Side-chain swaps in a nanobody against a bacterial DUF1937 protein

Target, a bacterial DUF1937 domain-containing protein: MEKGLYYLAMPYQGTEEEKKYRTELSLKAVTEFLRQGIHVFAPLNYVNKIAEELALPSLEKRRGIVLPYLLDFLRVSKGMVVISMDGWENSWGVQQELKFCHEMQIPIYNMKPEQIYDDLAKILSAPLDQKQLNELLE

Starting nanobody (VHH): QVQLVESGGGLVQPGGSLRLSCAASRSLDDIFIAGWYRQAPGKERESVASHFIGGYIRYADSVKGRFTISRDNAKNTVYLQMNSLKPEDTAVYYCTTQYLDSTKNSWGQGTQVTVSS

Structure prediction before any mutation:
């Protein structure tokens, strides 16, 4: 069981209802990781209000400022956990995080939403392999 | 949409140096990643160096310490400085970029590097 910080990735962009659901799911996941003694950083619960307060004129400008900040957290993380809800593979943000982790050799773990209450240390023992990563990054 | 033109390849002896340039038709200010790949005859294309937004740089183990990726935003140009070249570095080198408004990479046509006695 490795100690250290993990990065929690999941899709955010969508309808306001989807954003609300995803923010709540992220909070539940962070809470359960913490209950099981595993420390994660979750962008959805930290930077989304900051990004709104920045009030930048375009998504591209917001990405240009926020993404480097998120990569700083990701770079110091021992691994990235992706919550793989439907459509997660097509999320722009998750795609960039996957590319960064793959290139920087940061382990990637996949978890479905319903697994939040499972033994999370066991999930973190089985990173995605190279074949799985190649299929996602195609 | 984005045009990338590599230059600076050629024939060089082992231990020599080359500097590859990649001129982009679009400003580098809004890129997520710029990188260099290479492909030797009969082999798969492999990543050589990547320069991410925020200044993070990754090198393939086979070139680490010998190659340096850099960029000059004023000239819209990405560079690969290749030192201590070896015969196994012989390949066509491709420049690639991905911008913050896209999920897809743009690629150059490649420049040949040949390291031979």
């Amino acid at each position: 069981m490795e100690k250290g910080l993990y990065y929690l990735a999941m899709p955010y962009q969508g309808t306001e209802e989807e954003k609300k659901y995803r923010t709540e799911l992220s909070l539940k996941a962070v809470t359960e990781f913490l209950r099981q003694g595993i420390h994660v950083f979750a962008p959805l619960n930290y930077v989304n209000k900051i990004a709104e307060e920045l009030a930048l004129p375009s998504l591209e400008k917001r990405r240009g400022i926020v993404l480097p900040y998120l990569l700083d957290f990701l770079r110091v993380s021992k691994g990235m956990v992706v919550i793989s809800m439907d459509g997660w593979e097509n999320s722009w943000g998750v795609q960039q995080e996957l590319k960064f982790c793959h290139e920087m050799q940061i382990p990637i773990y996949n978890m479905k939403p319903e697994q939040i209450y499972d033994d999370l240390a066991k999930i973190l023992s089985a990173p995605l392999d190279q074949k799985q990563l190649n299929e996602l990054l195609e | 949409q984005v045009q990338l033109v590599e230059s600076g390849g050629g024939l060089v002896q082992p231990g020599g140096s080359l500097r590859l340039s990649c001129a982009a038709s679009r400003s580098l200010d809004d890129i997520f990643i710029a990188g260099w790949y290479r492909q030797a005859p009969g082999k798969e294309r492999e990543s050589v160096a990547s320069h991410f937004i925020g200044g993070y740089i990754r090198y393939a183990d086979s070139v680490k310490g010998r190659f340096t990726i850099s960029r000059d935003n004023a000239k819209n140009t990405v560079y690969l400085q290749m030192n201590s070249l070896k015969p196994e570095d012989t390949a066509v080198y491709y420049c690639t970029t991905q911008y913050l408004d896209s999920t897809k990479n743009s690629w150059g046509q490649g420049t040949q590097v040949t390291v031979s006695s």

The site is mostly helical. On one side, target E60 to R75 face the binder's CDR1, part of CDR2 and the tip of CDR3. On the other, target W92 to M104 meet all three loops. Both stretches mix nonpolar side chains with charged ones.

Every statement about binding rests on a computed assessment of a predicted structure, and nothing is measured. Numbering is sequential along each chain and follows no antibody scheme. Each design is made from and compared with the template, the best sequence so far.

Design 1. For binding to the target, F32→L in CDR1 is predicted to be very harmful. The phenylalanine lies against target L67, Q96 and K99, whereas leucine keeps only Q96. CDR3 also loses contacts, those of binder S102 and T103 with target W92 and of binder N105 with target K99. The broad ring probably fills space between the two stretches of the site that leucine cannot. The template keeps F32.

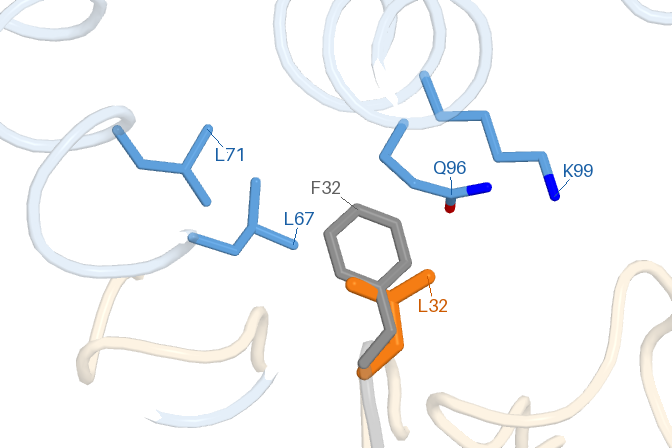
F32→L beside target L67, L71, Q96 and K99, with the old side chain gray, the new one orange and target residues blue. Throughout, dashed lines are the polar contacts of just the one model drawn; the discussion ignores those that don't recur across predictions.

Design 2. Q98→R in CDR3 versus the template: the predicted advantage in binding goes to the variant. Glutamine hydrogen-bonds to target Q96 and K99. Arginine keeps the bond to Q96, reaches the backbone of target Q95 and lies along K99. Binder I33 and Y37 also engage K99, while binder L100 gives up target R63 and trades packing on W92 for a backbone hydrogen bond to it. Arginine's length and hydrogen-bond donors seem to outweigh the cost of sitting beside a lysine. R98 enters the template.

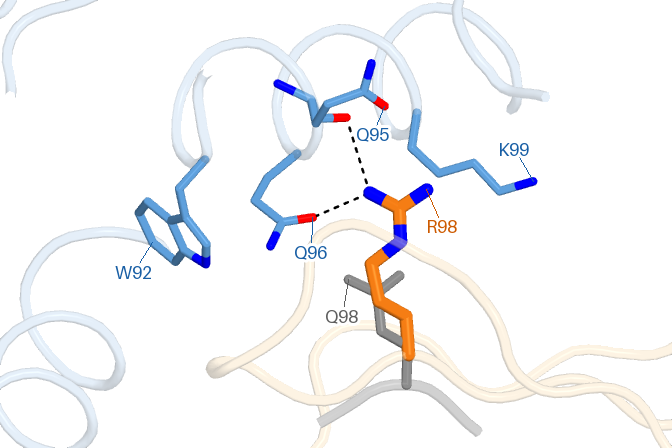
Q98→R with target W92, Q95, Q96 and K99.

Design 3. With R58→N in place in CDR2, predicted binding rises. Both side chains hydrogen-bond to the backbone of target E103 and rest against E103 and M104, so the contacts do not explain the gain. One possibility is that a short amide does the same job with less flexibility to lose. N58 is carried forward.

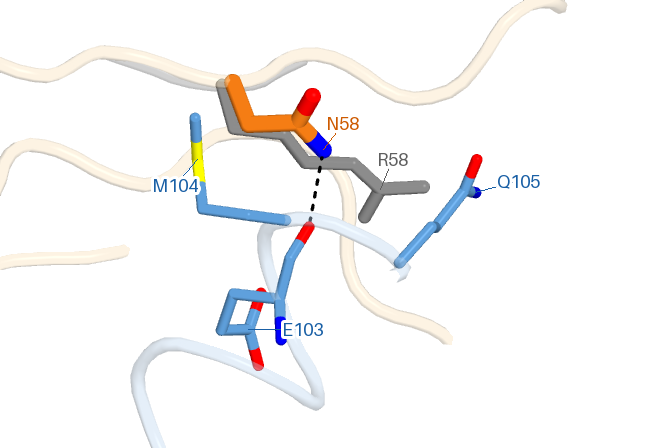
R58→N with target E103, M104 and Q105.

Design 4. In this model, F52→K in CDR2 appears to leave the binder far worse at binding the target. The phenylalanine covers target K99, F100, E103 and M104, and with lysine no reliable complex is predicted. Although E103 offers an opposite charge, the patch probably needs a nonpolar cover, and lysine would bring its charge close to F100, M104 and K99. The swap is dropped.

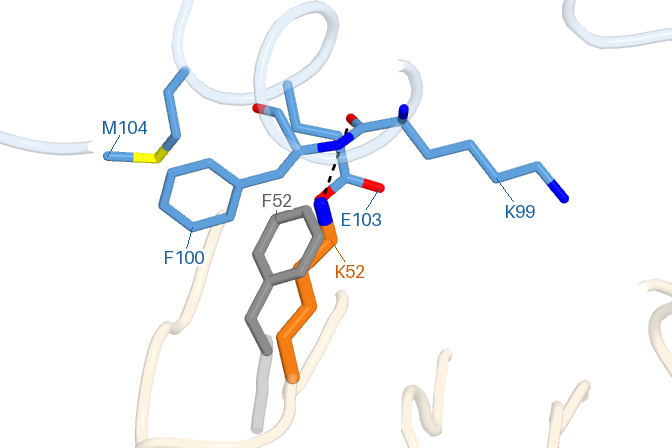
F52→K with target K99, F100, E103 and M104.

Design 5. One would expect the variant with F52→D, L100→I and T103→N to bind much more weakly than the template. Its placement on the target is uncertain, so only the old contacts can be read. Binder F52 covers the patch around target F100, the backbone of binder L100 bonds to target W92, and binder T103 sits against target W92 and Q95. Aspartate next to target E103 is a plausible cause, but the two CDR3 swaps may contribute. None is kept.

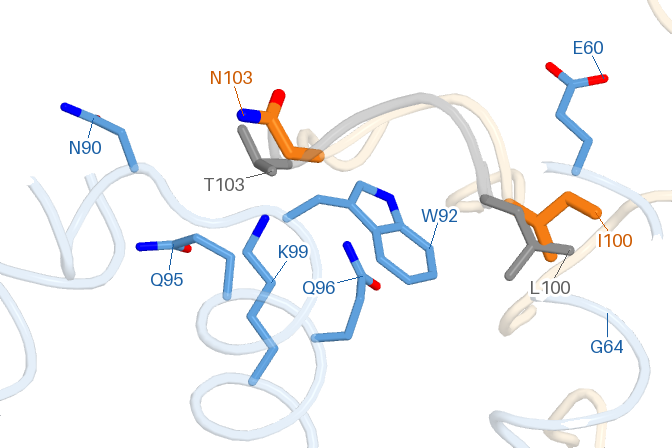
L100→I and T103→N with nearby target residues, including E60, W92, Q95 and Q96.

Design 6. The D101→N form of the binder is predicted to grip the target about as tightly as the template does. This CDR3 aspartate lies near the like charge of target E60. Asparagine removes that repulsion, rests against E60 and hydrogen-bonds to target R63, and binder L100 gains contacts with target R63, W92 and Q96. However, the salt bridge from binder R26 to target E60 disappears, and the changes may cancel. The template keeps D101.

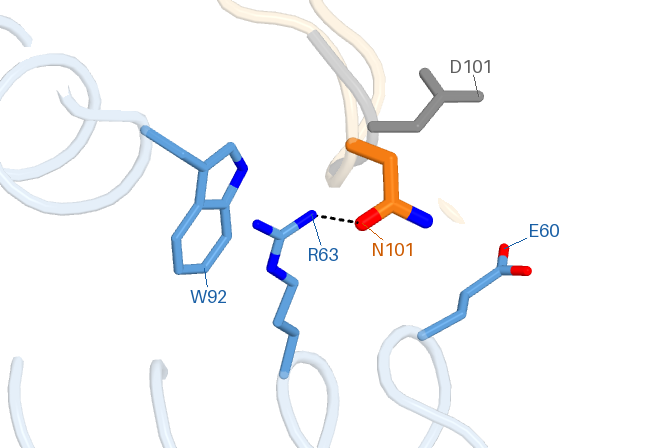
D101→N with target E60, R63 and W92.

Design 7. For binding to the target, the combination of D30→N, G54→I and R98→K is predicted to be very harmful, and the model finds no dependable arrangement for the pair. In the template, binder D30 is near target E60, G54 just grazes target P68, and R98 bonds to target Q95 and Q96. Isoleucine could strain CDR2 where glycine allows a turn, and lysine lacks arginine's spread of donors, but the effects cannot be separated. All three swaps are dropped.

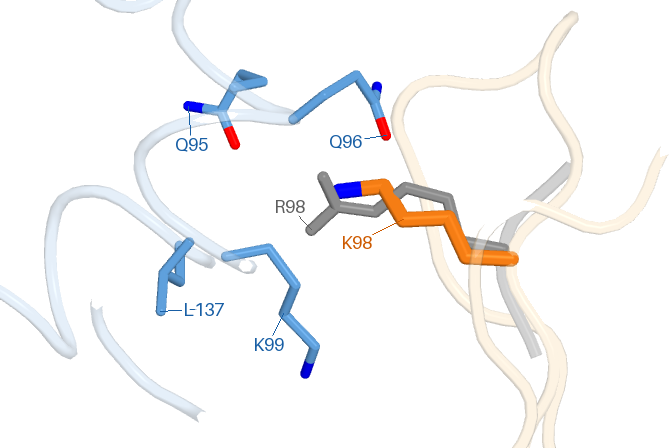
R98→K with target Q95, Q96, K99 and L137.

Design 8. R26→N, I53→L and L100→Y versus the template: predicted binding favors the template by a wide margin. In CDR1, position 26 loses its salt bridge to target E60 and finds no lasting replacement. In CDR2, position 53 shifts from target G64 and P68 to L67 and P68. Binder Y100 keeps the backbone bond to target W92, adds one to Q96 and presses against E60 and G64. The added contacts evidently do not ensure a better fit. Design 6 loses the same salt bridge without a net penalty, so that loss may not be the whole cause. The template is unchanged.

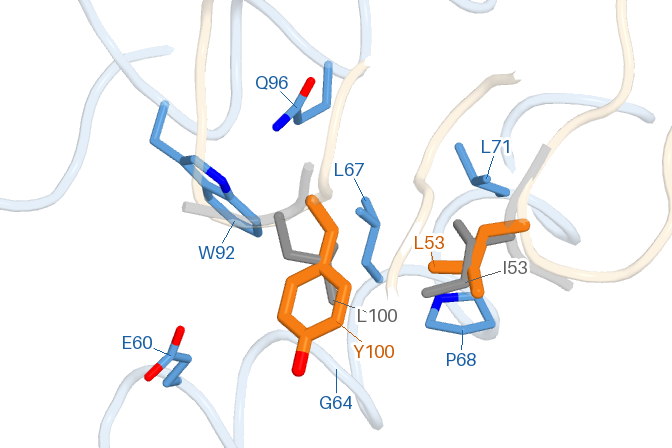
L100→Y and I53→L with nearby target residues, including E60, G64, L67, P68 and W92.

Design 9. With F52→Y, I57→V and T103→D in place, predicted binding falls steeply, and no trustworthy complex emerges. Binder I57 only brushes target M104, so the other swaps seem likelier causes. Tyrosine would add a hydroxyl at the patch around target F100, and aspartate would put a charge where threonine meets target W92 and Q95. Neither is tested alone, and the template stands.

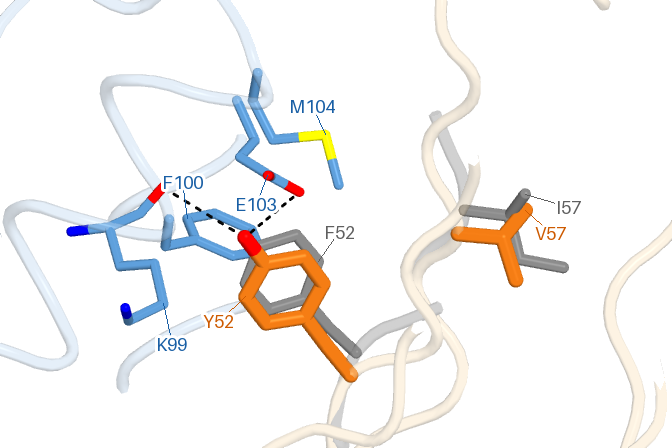
F52→Y and I57→V with target K99, F100, E103 and M104.

Design 10. In this model, I33→T, L100→F and T103→D together appear to leave the binder far worse at binding, again without a well-defined complex. The swaps shrink the CDR1 side chain that lies against target K99, enlarge the CDR3 residue that bonds to target W92, and place a charge beside that tryptophan. T103→D is shared with design 9, which makes it suspect without establishing its role. None is retained.

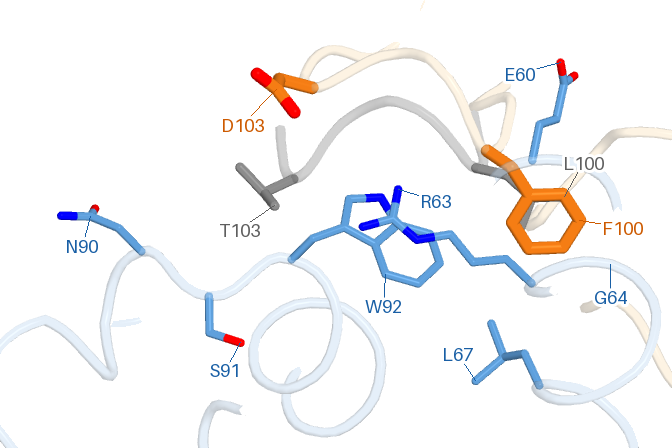
L100→F and T103→D with nearby target residues, including E60, R63, L67 and W92.

Design 11. One would expect the F52→I variant to bind about as tightly as the template. Isoleucine still covers target F100, E103 and M104, although it no longer reaches K99 and binder Y56 loses touch with target L71. Set beside the lysine result, this suggests that position 52 needs nonpolar bulk more than an aromatic ring. With no gain, F52 stays.

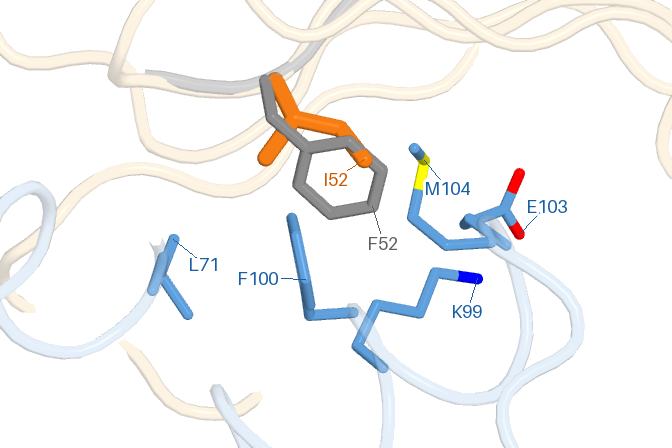
F52→I with target L71, K99, F100, E103 and M104.

Design 12. The R98→W form is predicted to grip the target far less tightly. Tryptophan lies against target Q96 and K99 but makes neither of arginine's hydrogen bonds, to Q96 and the backbone of Q95. CDR3 rearranges, with binder L100 and S102 gaining contacts at target W92 while T103 loses its own, and binder F52 leaves target M104. Since glutamine and arginine both bond to Q96 and both fare better, position 98 seems to need a flexible polar side chain. R98 stays.

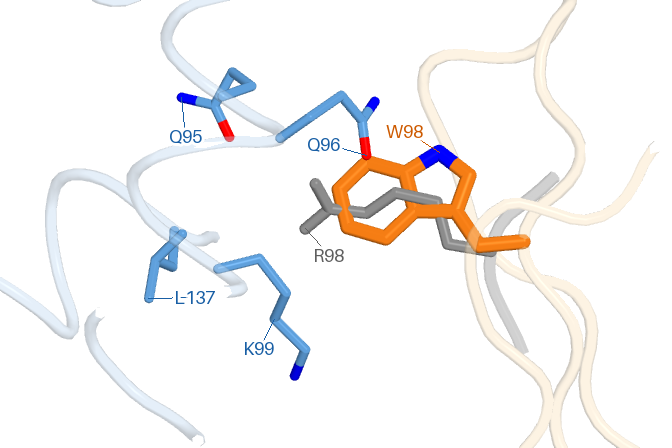
R98→W with target Q95, Q96, K99 and L137.

Design 13. For binding to the target, I53→K is predicted to be very harmful. Both residues touch target G64 and P68, so the contacts alone do not account for the drop. Glycine and proline offer a largely nonpolar surface with no countercharge, which probably suits compact isoleucine better than lysine. The template keeps I53.

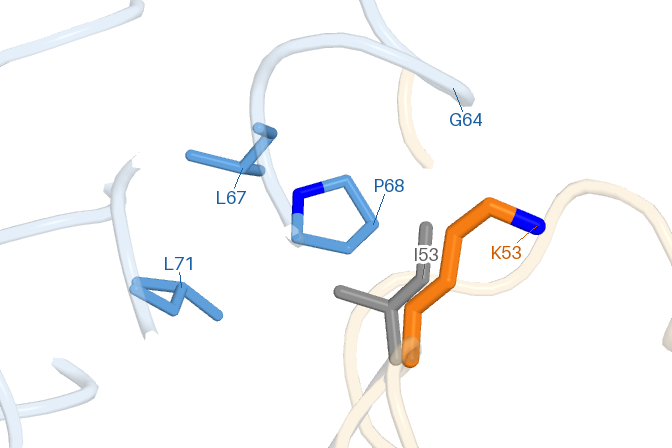
I53→K with target G64, L67, P68 and L71.

Design 14. I33→L, S102→Y and N105→D versus the template: the variant has the advantage in predicted binding. Binder L33 rests against target K99 as isoleucine does, and Y102 keeps serine's backbone bond to target Q96. The clearest change is at binder position 105 in CDR3, where a glancing contact with target K99 becomes a salt bridge. Binder K104 also reaches target E138 and the backbone of L136. The new charge pair is an attractive explanation, though this design cannot assign credit. All three swaps enter the template.

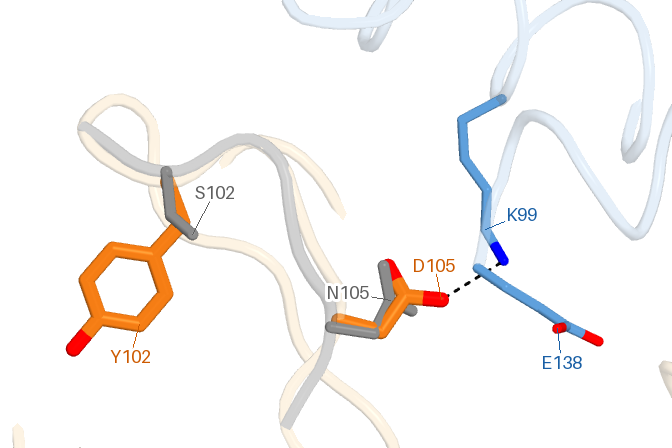
S102→Y and N105→D with target K99 and E138.

Design 15. With F52→I in place on the updated template, predicted binding stays about level. Isoleucine again holds target F100, E103 and M104 but not K99, and binder Y56 again leaves target L71. At target E103, binder L33 gains packing as N58 loses it. The tolerance for a nonpolar substitute thus holds in a second background. The swap is not adopted.

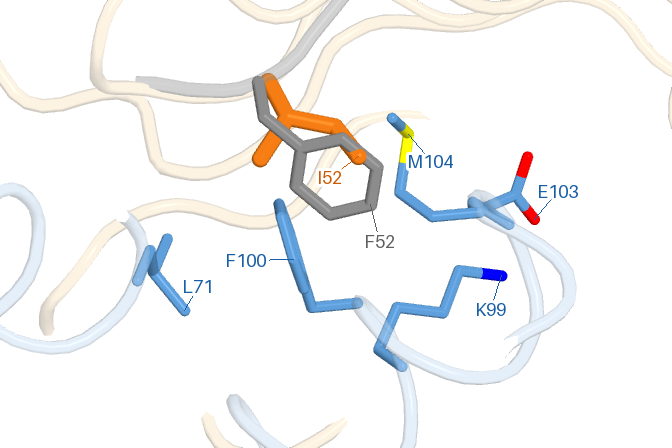
F52→I on the updated template, with target L71, K99, F100, E103 and M104.

Design 16. In this model, F52→M, Y56→H and D101→N together appear to leave the binder better at binding the target. Methionine preserves phenylalanine's packing on target K99, F100, E103 and M104. Histidine, also in CDR2, keeps tyrosine's hydrogen bond to target D72 and its contacts with R75 and F100, while exchanging L71 for M104. Binder N101 replaces repulsion from target E60 with hydrogen bonds to E60 and R63. Among other shifts, binder N58 bonds to target Q105, and binder K104 lets go of target L136 and E138. D101→N alone is neutral in design 6, so the gain may come from CDR2 or from the combination. All three are carried forward.

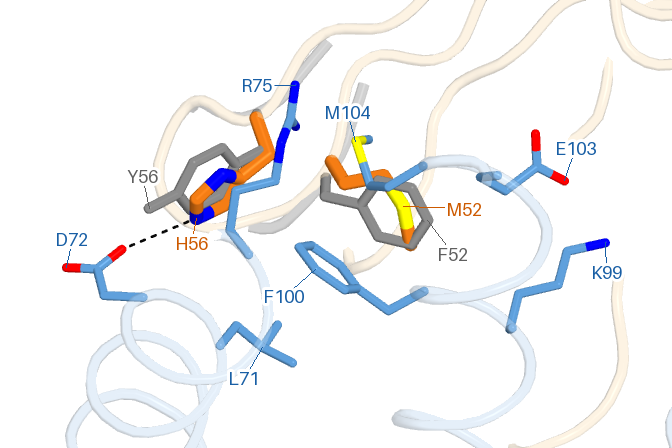
Y56→H and F52→M with nearby target residues, including D72, R75, F100, E103 and M104.

Design 17. One would expect the D105→Q variant to bind much more weakly than the template. The salt bridge to target K99 becomes a hydrogen bond from a longer, neutral side chain. Binder L33 also loses K99, binder L100 its backbone bond to target Q96, and binder T103 its contact with target W92. This single swap supports the idea that the charge pair anchors CDR3, although length changes along with charge. D105 is retained.

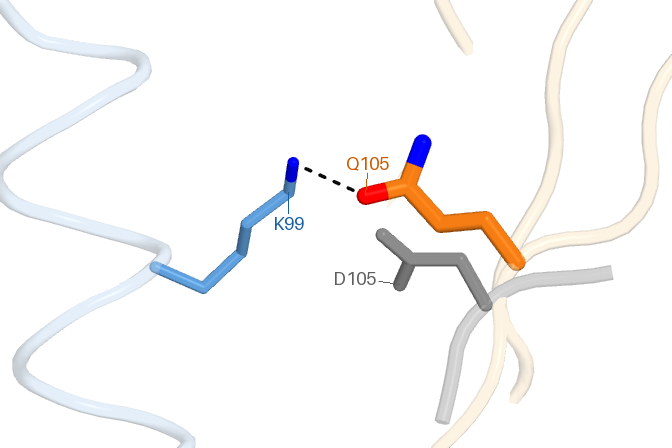
D105→Q with target K99.

The best overall is design 16, which carries I33→L, F52→M, Y56→H, R58→N, Q98→R, D101→N, S102→Y and N105→D. Its complex is modelled with confidence, and it is predicted to bind far better than the starting nanobody.

Final sequence: QVQLVESGGGLVQPGGSLRLSCAASRSLDDIFLAGWYRQAPGKERESVASHMIGGHINYADSVKGRFTISRDNAKNTVYLQMNSLKPEDTAVYYCTTRYLNYTKDSWGQGTQVTVSS

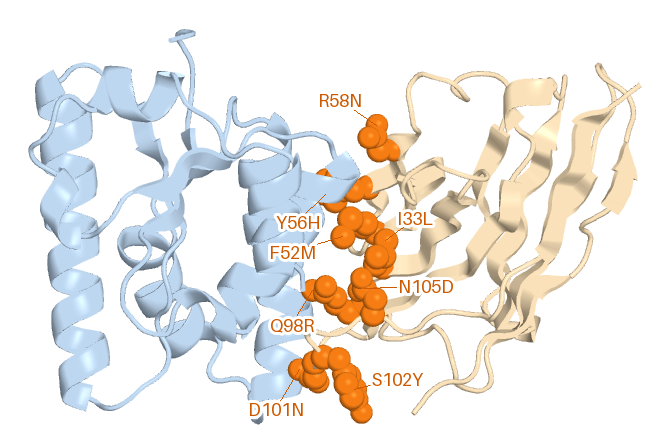
The whole final complex, with the target pale blue, the binder pale orange and side chains that differ from the start shown as orange spheres.

The predictions favor a binder that surrounds the target helix running from W92 to M104. Target K99 is central: it pairs with an aspartate at binder position 105 and is flanked by binder F32, L33, M52 and R98. Position 32 favors the aromatic ring over leucine, and position 98 favors arginine, which donates a hydrogen bond to target Q96. Position 52 needs nonpolar bulk over target F100 and M104, with phenylalanine, isoleucine and methionine all accommodated. Position 53 favors isoleucine over lysine against target P68, and position 58 favors asparagine over arginine at the backbone of target E103. In the final model, binder Y37, S47 and S50 also hydrogen-bond to target E103, while binder H56 and N101 supply polar partners for target D72 and E60, though none of these is shown to help on its own.

The predictions argue against lysine at binder position 52 or 53, leucine at 32, tryptophan at 98 and glutamine in place of the aspartate at 105. Replacing binder L100 or T103, beside target W92, also calls for caution, although those swaps fare poorly only in company with others and are never tested singly.